Single and paired replacements in a minibinder against VapC

The target is the archaeal ribonuclease VapC.

Target sequence: MSSSVRFLDSNVLVYAVVKPKKNVDERLAKIKERAREILRRIDRGEERVVTTVVHVSEIANVIESLANLTKAIEVVESVLNSESVTVLDVTKEDYIEATLVARERGVSVNDALAYVVMMRLGIREIYTFDERHFTSLGVKIV

Starting binder sequence: ERVRRGPRGVQFAVLEVDMDEGQVLLYEVMREFRRATTREELEEVYRRLEEILERTESERAREVIREMLEQIREILRSL

Predicted starting complex, target first:
């Protein structure tokens, strides 16, 4: 049955954990502040969220590429060990469905995968900073 | 900052990964690249990568950008 749970896109965690060494423009500062507030609610157990192993892999790849392996492992371990984050497996059939949605709607395969998982679980709301593509998919960006 | 220990891992609110502004902008462009399907979108990604290459102090970011620029050139040649 549908719950009040939300989907957590990879970019929320990435924005929340990056610490620029110099002043950043106001747009990035606001994004980071919003991302950290979302994560604080999750940390406090006030909210439960869903993501997938594919989205966790995306986080790992980004931090490995732009920072280092040690930090990537720390971030991924935090996600995998959180009681408030459900990290779902992804099957080949899930990914096949995602490719069909991606082709039909003109979105990335991983955004389509998030959509496929959300519809299957009755989740209608997503935490993301990729507003254009998720709005076109018809889910509510929160 | 100290890492909180327990079966639930590190609390998200204390995690920090040092990146300069260019690295954060690169992350945003990497997401756009994954979604780019048209020549126009790929050319915009290419332009943004060139701008970041000029601004970042990170050699890791420069290496990533150079690889992406080469990949985009190959894709555009095949269109």

All structures and binding outcomes here were predicted by computation, and none was measured.

1. The first variant made the replacement E28A in the binder's first helix. Glu28 lay against target Tyr15, hydrogen-bonded to it and formed a salt bridge with target Arg27. The variant was inferior by the score, so the starting binder remained the working design. Ala28 only grazed Tyr15, and binder Arg31 left that ring for other acidic partners. Glutamate probably supplied both a useful charge and support for its neighbor.

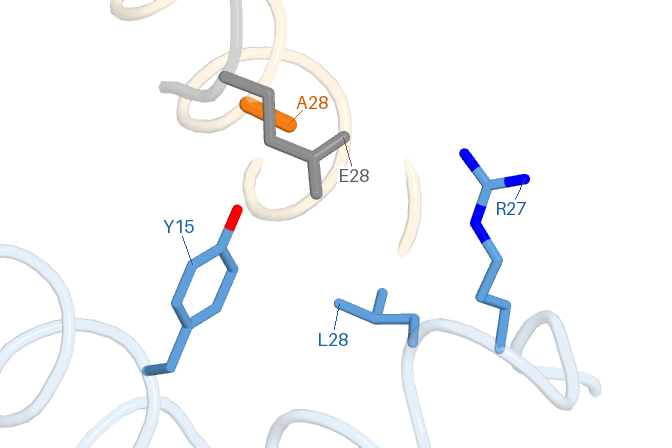
E28A beside target Tyr15, Arg27 and Leu28, with the old side chain gray, the new one orange and target residues blue. Throughout, dashed lines are the polar contacts of just the one model drawn; some don't hold up in repeat predictions, and the text doesn't count them.

2. Y27M and E28V came together. Binder Tyr27 rested on target Asn11, Val14, Tyr15 and Val62, while Glu28 held Tyr15 and Arg27. The pair scored as inferior. Met27 lost Asn11, Val28 kept only nonpolar contact with Tyr15, and binder Arg31 again left the ring. Losing the glutamate's polar bonds could explain this, though methionine may have contributed.

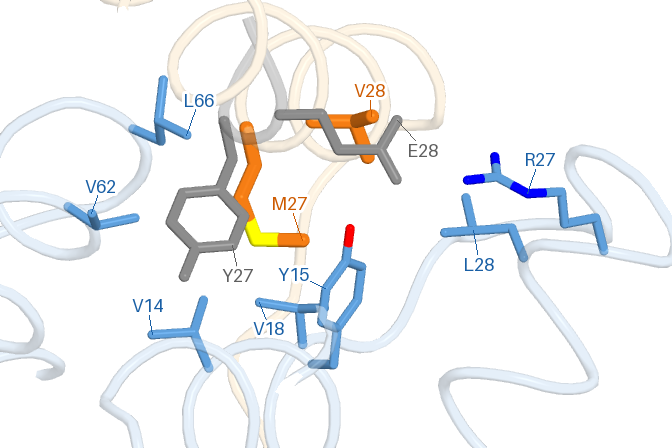
Y27M and E28V with target Val14, Tyr15, Arg27 and Val62.

3. Q11L and M19Q changed the binder's long N-terminal loop. Gln11 brushed target Asp43, and Met19 touched target Val18 and Leu66 while making backbone hydrogen bonds to Lys19 and Lys21. By the score, this variant was inferior. The binder shifted: Leu11 reached target Arg36, Leu39 and Arg40, Gln19 bonded to the backbone of target Val17 and Lys19, and binder Val10 took over some of Phe12's hydrophobic partners. The loop apparently slipped into a less favorable alignment.

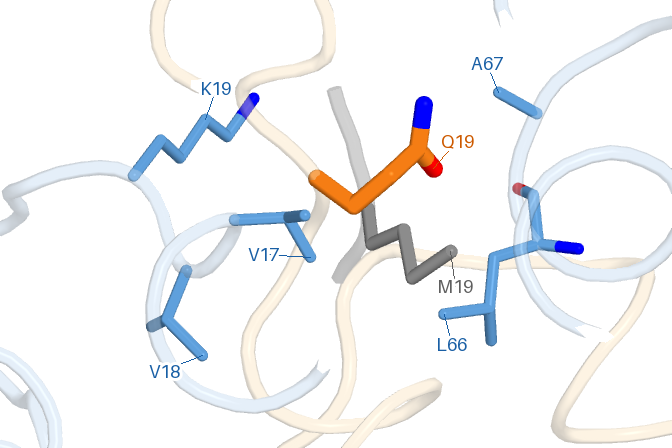
M19Q with target Val17, Val18, Lys19, Leu66 and Ala67.

4. L25K altered a first-helix residue that only skimmed target Arg27 and Leu28. The score was essentially unchanged, and the replacement was not kept. Lys25 came near target Asp25 without forming a salt bridge, suggesting that this peripheral position mattered little.

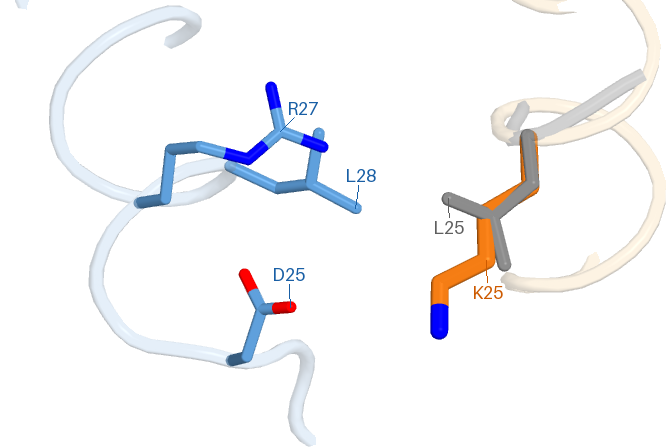
L25K near target Asp25, Arg27 and Leu28.

5. F12Y added a hydroxyl to a binder loop residue nestled among target Leu13, Leu39, Ile42, Asp43, Ser78, Val79, Ser82 and Val85. The variant scored level with the working design, which was retained. Tyr12 lay outside the pocket, against target Arg36, Leu39 and Arg40. The hydroxyl may have been hard to bury, but the contacts do not explain why moving out cost so little.

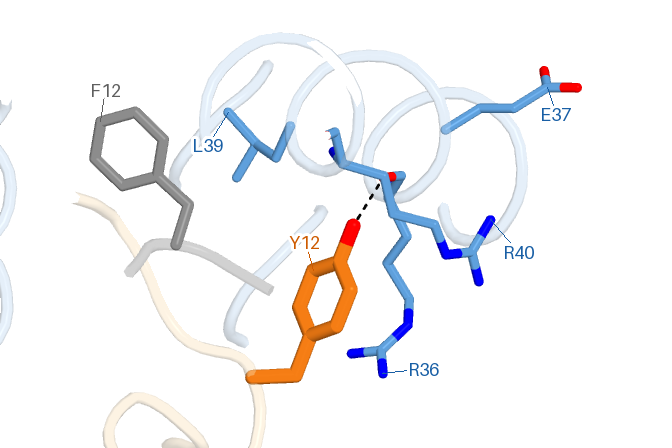
F12Y with target Arg36, Glu37, Leu39 and Arg40, the old binder laid onto the new pose.

6. L15A was paired with L26R. In the binder's loop, Leu15 touched target Val17, and in its first helix, Leu26 touched target Leu66. The result was far inferior by the score. No reliable binding arrangement was predicted. Shrinking one leucine and charging the other plausibly removed hydrophobic support at two separate places.

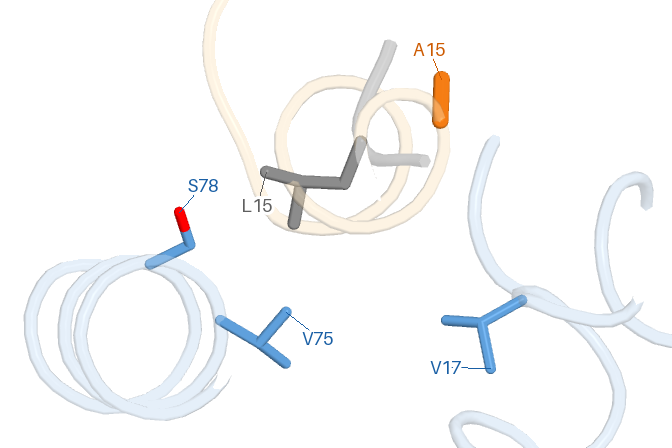
L15A with target Val17, Val75 and Ser78.

7. M19Y put an aromatic ring where binder Met19 lay between target Val18 and Leu66. This proved inferior by the score, and the model could not place the binder with confidence. A flexible methionine may fit this hydrophobic space better than a broad, rigid ring with a polar tip.

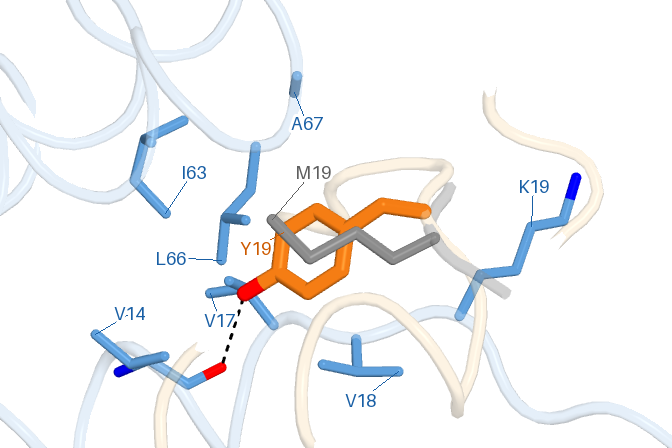
M19Y with target Val14, Val18, Ile63 and Leu66.

8. Next came A13T and R35S. Binder Ala13 hydrogen-bonded through its backbone to target Arg36 and Asp43. Arg35, in the first helix, formed salt bridges with target Asp111 and Asp130 and a hydrogen bond with His133. The variant was superior by the score and became the working design. Thr13 kept the backbone bonds, added a hydrogen bond to Asp43 and leaned on target Arg40. Ser35 gave up the salt bridges but still bonded to His133 and touched target Val107. Threonine may have secured the loop, or serine may have eased crowding, but neither was tested alone.

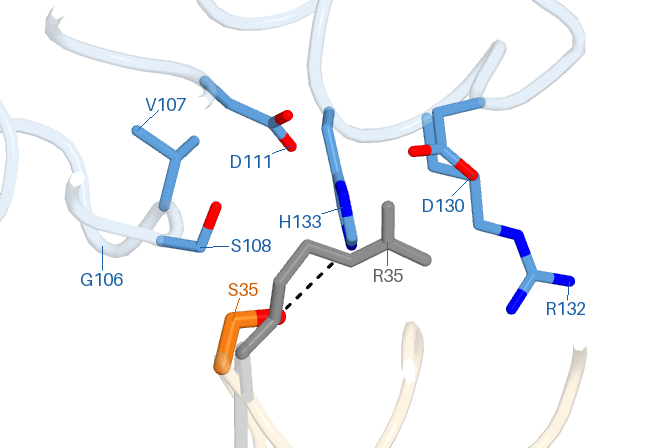
R35S with target Val107, Asp111, Asp130 and His133.

9. R5H and E16Q both fell in the binder's loop. Arg5 had no lasting partner, whereas Glu16 formed a salt bridge with target Lys19 and a backbone hydrogen bond with Lys71. The score hardly moved, and neither replacement was adopted. His5 stayed free, and Gln16 kept the backbone bond and still lay along Lys19. The lost salt bridge was probably worth little, as is common for exposed ion pairs.

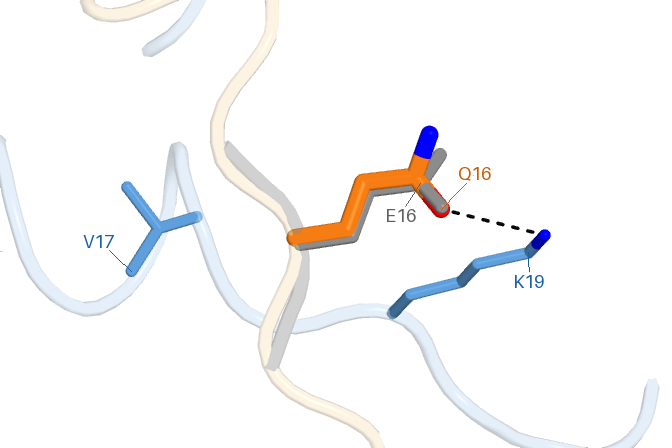
E16Q with target Val17 and Lys19.

10. D18Y and E28Y exchanged two binder acids for tyrosines. Asp18, in the loop, lightly touched target Lys19 and Ala67, and Glu28 engaged target Tyr15 and Arg27. The score rated this variant far inferior. Tyr18 settled against Lys19, while Tyr28 left Tyr15 for target Arg27 and Ile31, hydrogen-bonding to the arginine. Binder Glu16 also lost its backbone bond to target Lys71. The added ring contacts apparently did not make up for these losses.

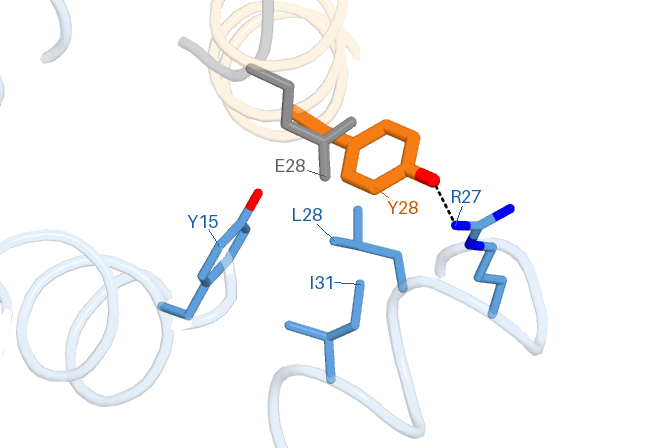
E28Y with target Tyr15, Arg27, Leu28 and Ile31.

11. L25R and Y27F changed the first helix, where binder Leu25 was marginal to the interface and Tyr27 touched target Asn11, Val14 and Val62. The combination was inferior by the score. Arg25 found no stable partner, and Phe27 kept the old contacts and added target Tyr15, although binder Glu21 lost target Leu28. The contacts give no clear reason for the decline. Since lysine had been tolerated at position 25, the missing hydroxyl is a tentative suspect.

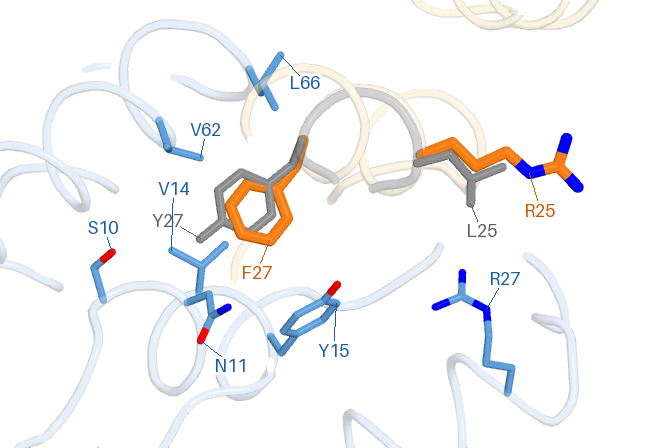
Y27F and L25R with target Asn11, Val14, Tyr15, Arg27 and Val62.

12. V17Y was combined with R34T. Binder Val17 paired its backbone with target Val17 and Lys19 and tucked its side chain against target Val17, Ile63 and Lys71. Arg34, in the first helix, formed a salt bridge with target Glu58. This variant came out far inferior by the score. Tyr17 reached target Glu74 and Val75 but lost Ile63 and the backbone bond to Lys19, and binder Glu16 lost its bonds to both lysines. Thr34 made no persistent contact. The large ring probably pried the loop out of position, on top of the lost ion pair.

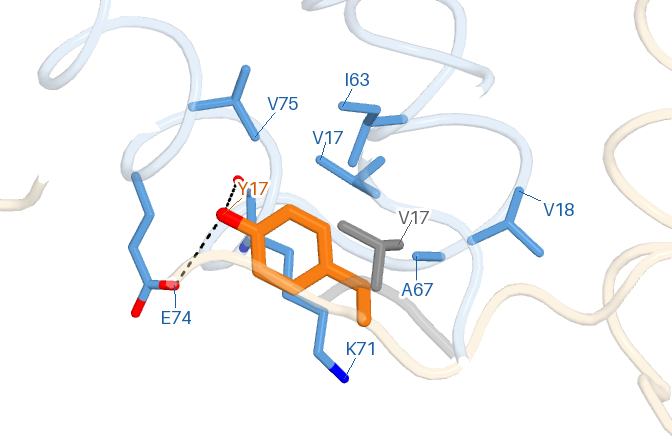
V17Y with target Val17, Ile63, Lys71, Glu74 and Val75.

13. R34H changed only the binder arginine that paired with target Glu58. By the score, it was inferior to the working design. His34 merely brushed target Ser108. Histidine is shorter and mostly neutral, so this salt bridge likely depended on arginine's reach and charge.

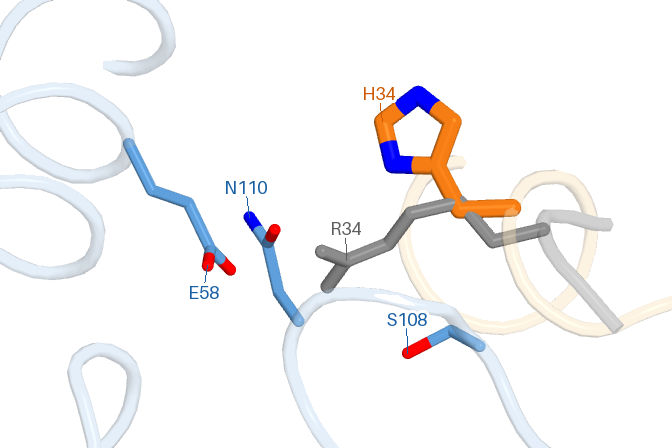
R34H with target Glu58, Ser108 and Asn110.

14. V17S and L26Y replaced binder Val17, seated against target Val17, Ile63 and Lys71, and binder Leu26, which touched target Leu66. The variant scored as far inferior, and the prediction settled on no dependable placement. Serine lacks valine's hydrophobic bulk and its preference for extended backbones, which may have loosened the loop. Tyrosine may also have fitted poorly beside Leu66.

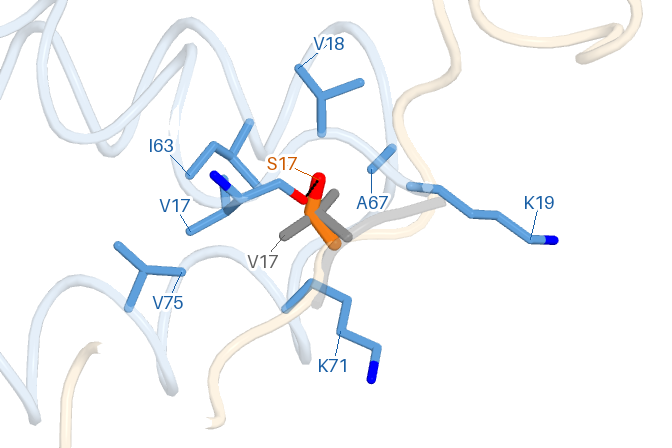
V17S with target Val17, Lys19, Ile63 and Lys71.

15. L15I and L26E were tried together. Binder Leu15 now touched target Val17 and Val75, and Leu26 still met target Leu66. The outcome was far inferior by the score, with the binder's position left uncertain. A carboxylate beside a leucine seems the more disruptive change, but isoleucine's different branching cannot be excluded as a cause.

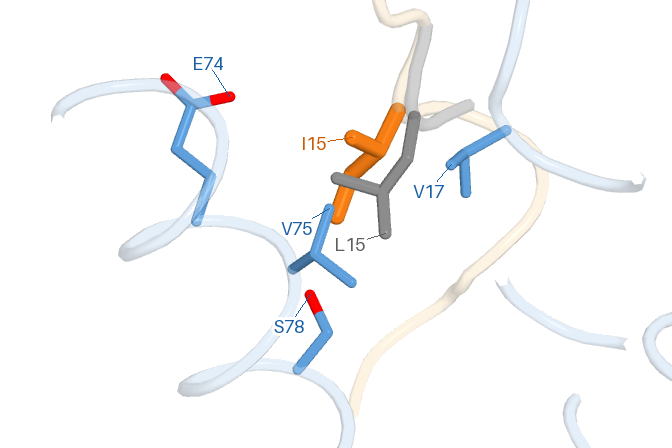
L15I with target Val17, Glu74, Val75 and Ser78.

16. E21D and L26F both lay in the first helix. Binder Glu21 touched target Leu28 and sat near the like charge of Asp25, while Leu26 rested on target Leu66. The score placed the variant as inferior. Asp21 and Phe26 made only glancing contacts, and binder Met19 lost its backbone bond to target Lys19. The shorter acid and larger ring probably seated the helix less snugly.

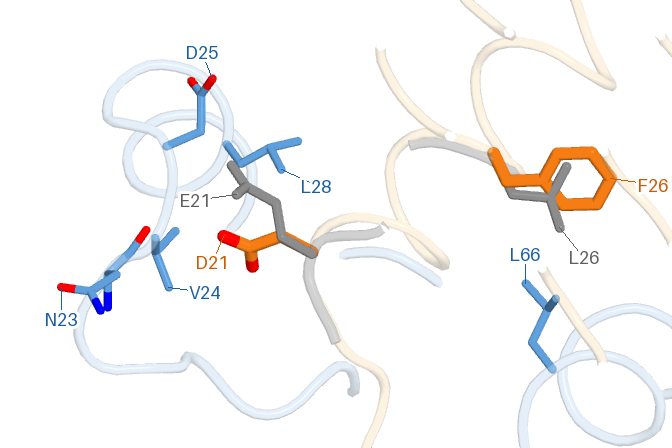
E21D and L26F with target Asn23, Val24, Asp25, Leu28 and Leu66.

17. V24I lengthened a first-helix side chain that by then touched target Tyr15, Val18 and Leu28. It was superior by the score and became the working design. Ile24 kept those partners and also reached target Pro20. The extra carbon likely filled spare room in this hydrophobic patch without disturbing its neighbors.

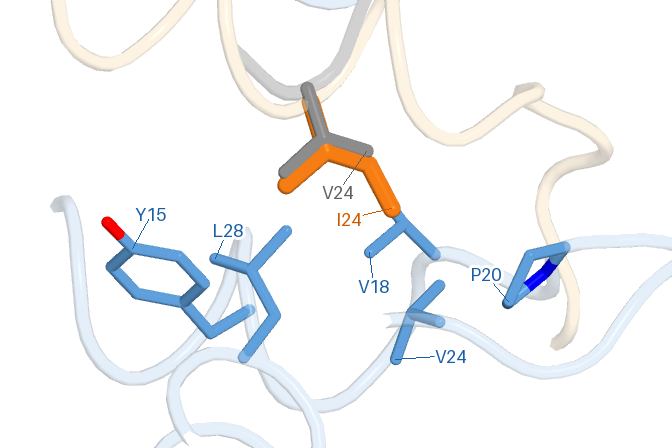
V24I with target Tyr15, Val18, Pro20, Val24 and Leu28.

18. V10P accompanied E28D. Binder Val10, in the loop, grazed target Ser78, and Glu28 still engaged target Tyr15 and Arg27. The variant was inferior by the score and was set aside. Pro10 gained contact with target Ser78, Asn81 and Ser82. Asp28 kept the hydrogen bond and salt bridge but no longer lay against the Tyr15 ring. Glutamate's length may therefore matter as well as its charge, though proline could also have strained the loop.

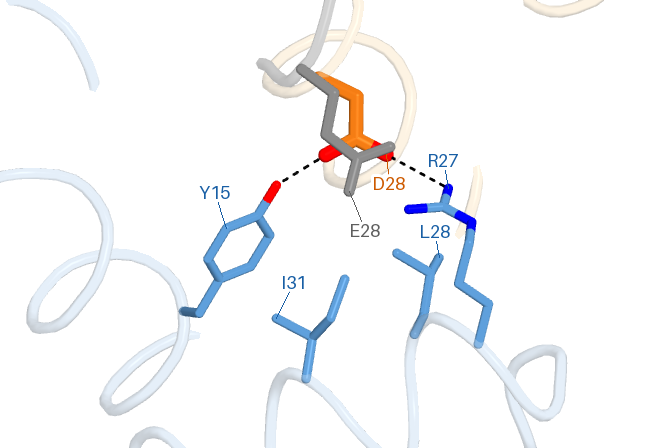
E28D with target Tyr15, Arg27, Leu28 and Ile31.

The best design overall was variant 17, carrying A13T, V24I and R35S. It was far superior to the starting binder by the score, and its interface was predicted with confidence.

Final binder sequence: ERVRRGPRGVQFTVLEVDMDEGQILLYEVMREFRSATTREELEEVYRRLEEILERTESERAREVIREMLEQIREILRSL

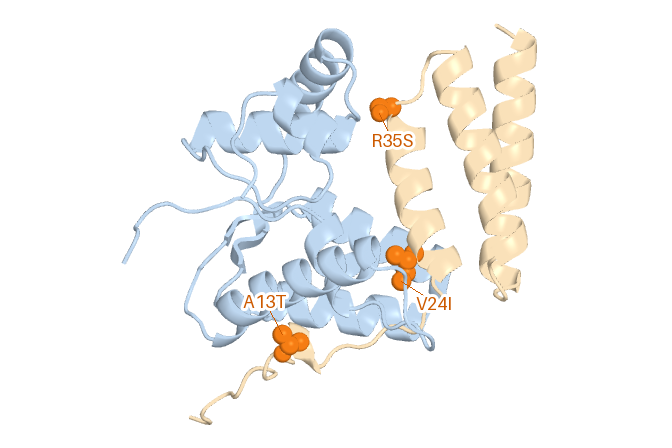
The final complex, with the target pale blue, the binder pale orange and side chains that differ from the start as orange spheres.

Against VapC, the predictions favored an extended loop held by backbone hydrogen bonds, next to a helix with closely fitting hydrophobic side chains. In the binder's loop, that meant compact Val17 near target Ile63, flexible Met19 near target Leu66 and Leu15 near target Val75. Binder Phe12 filled a pocket, although tyrosine scored similarly outside it. Thr13, bonded to target Asp43, was favored together with Ser35 near target His133.

In the binder's helix, the predictions favored Ile24 beside target Pro20, Leu26 on target Leu66 and Tyr27 over target Val14 and Val62. They also favored long charged side chains, with Glu28 and Arg31 around target Tyr15 and Arg34 reaching target Glu58. Binder positions 5, 16 and 25 looked more forgiving.

The predictions argued against a bulky ring at binder position 19 and against removing the charge at 28 or 34. Every variant that altered Leu15, Val17, Leu26 or Tyr27 was also inferior, though each carried a second replacement, so those preferences are less certain.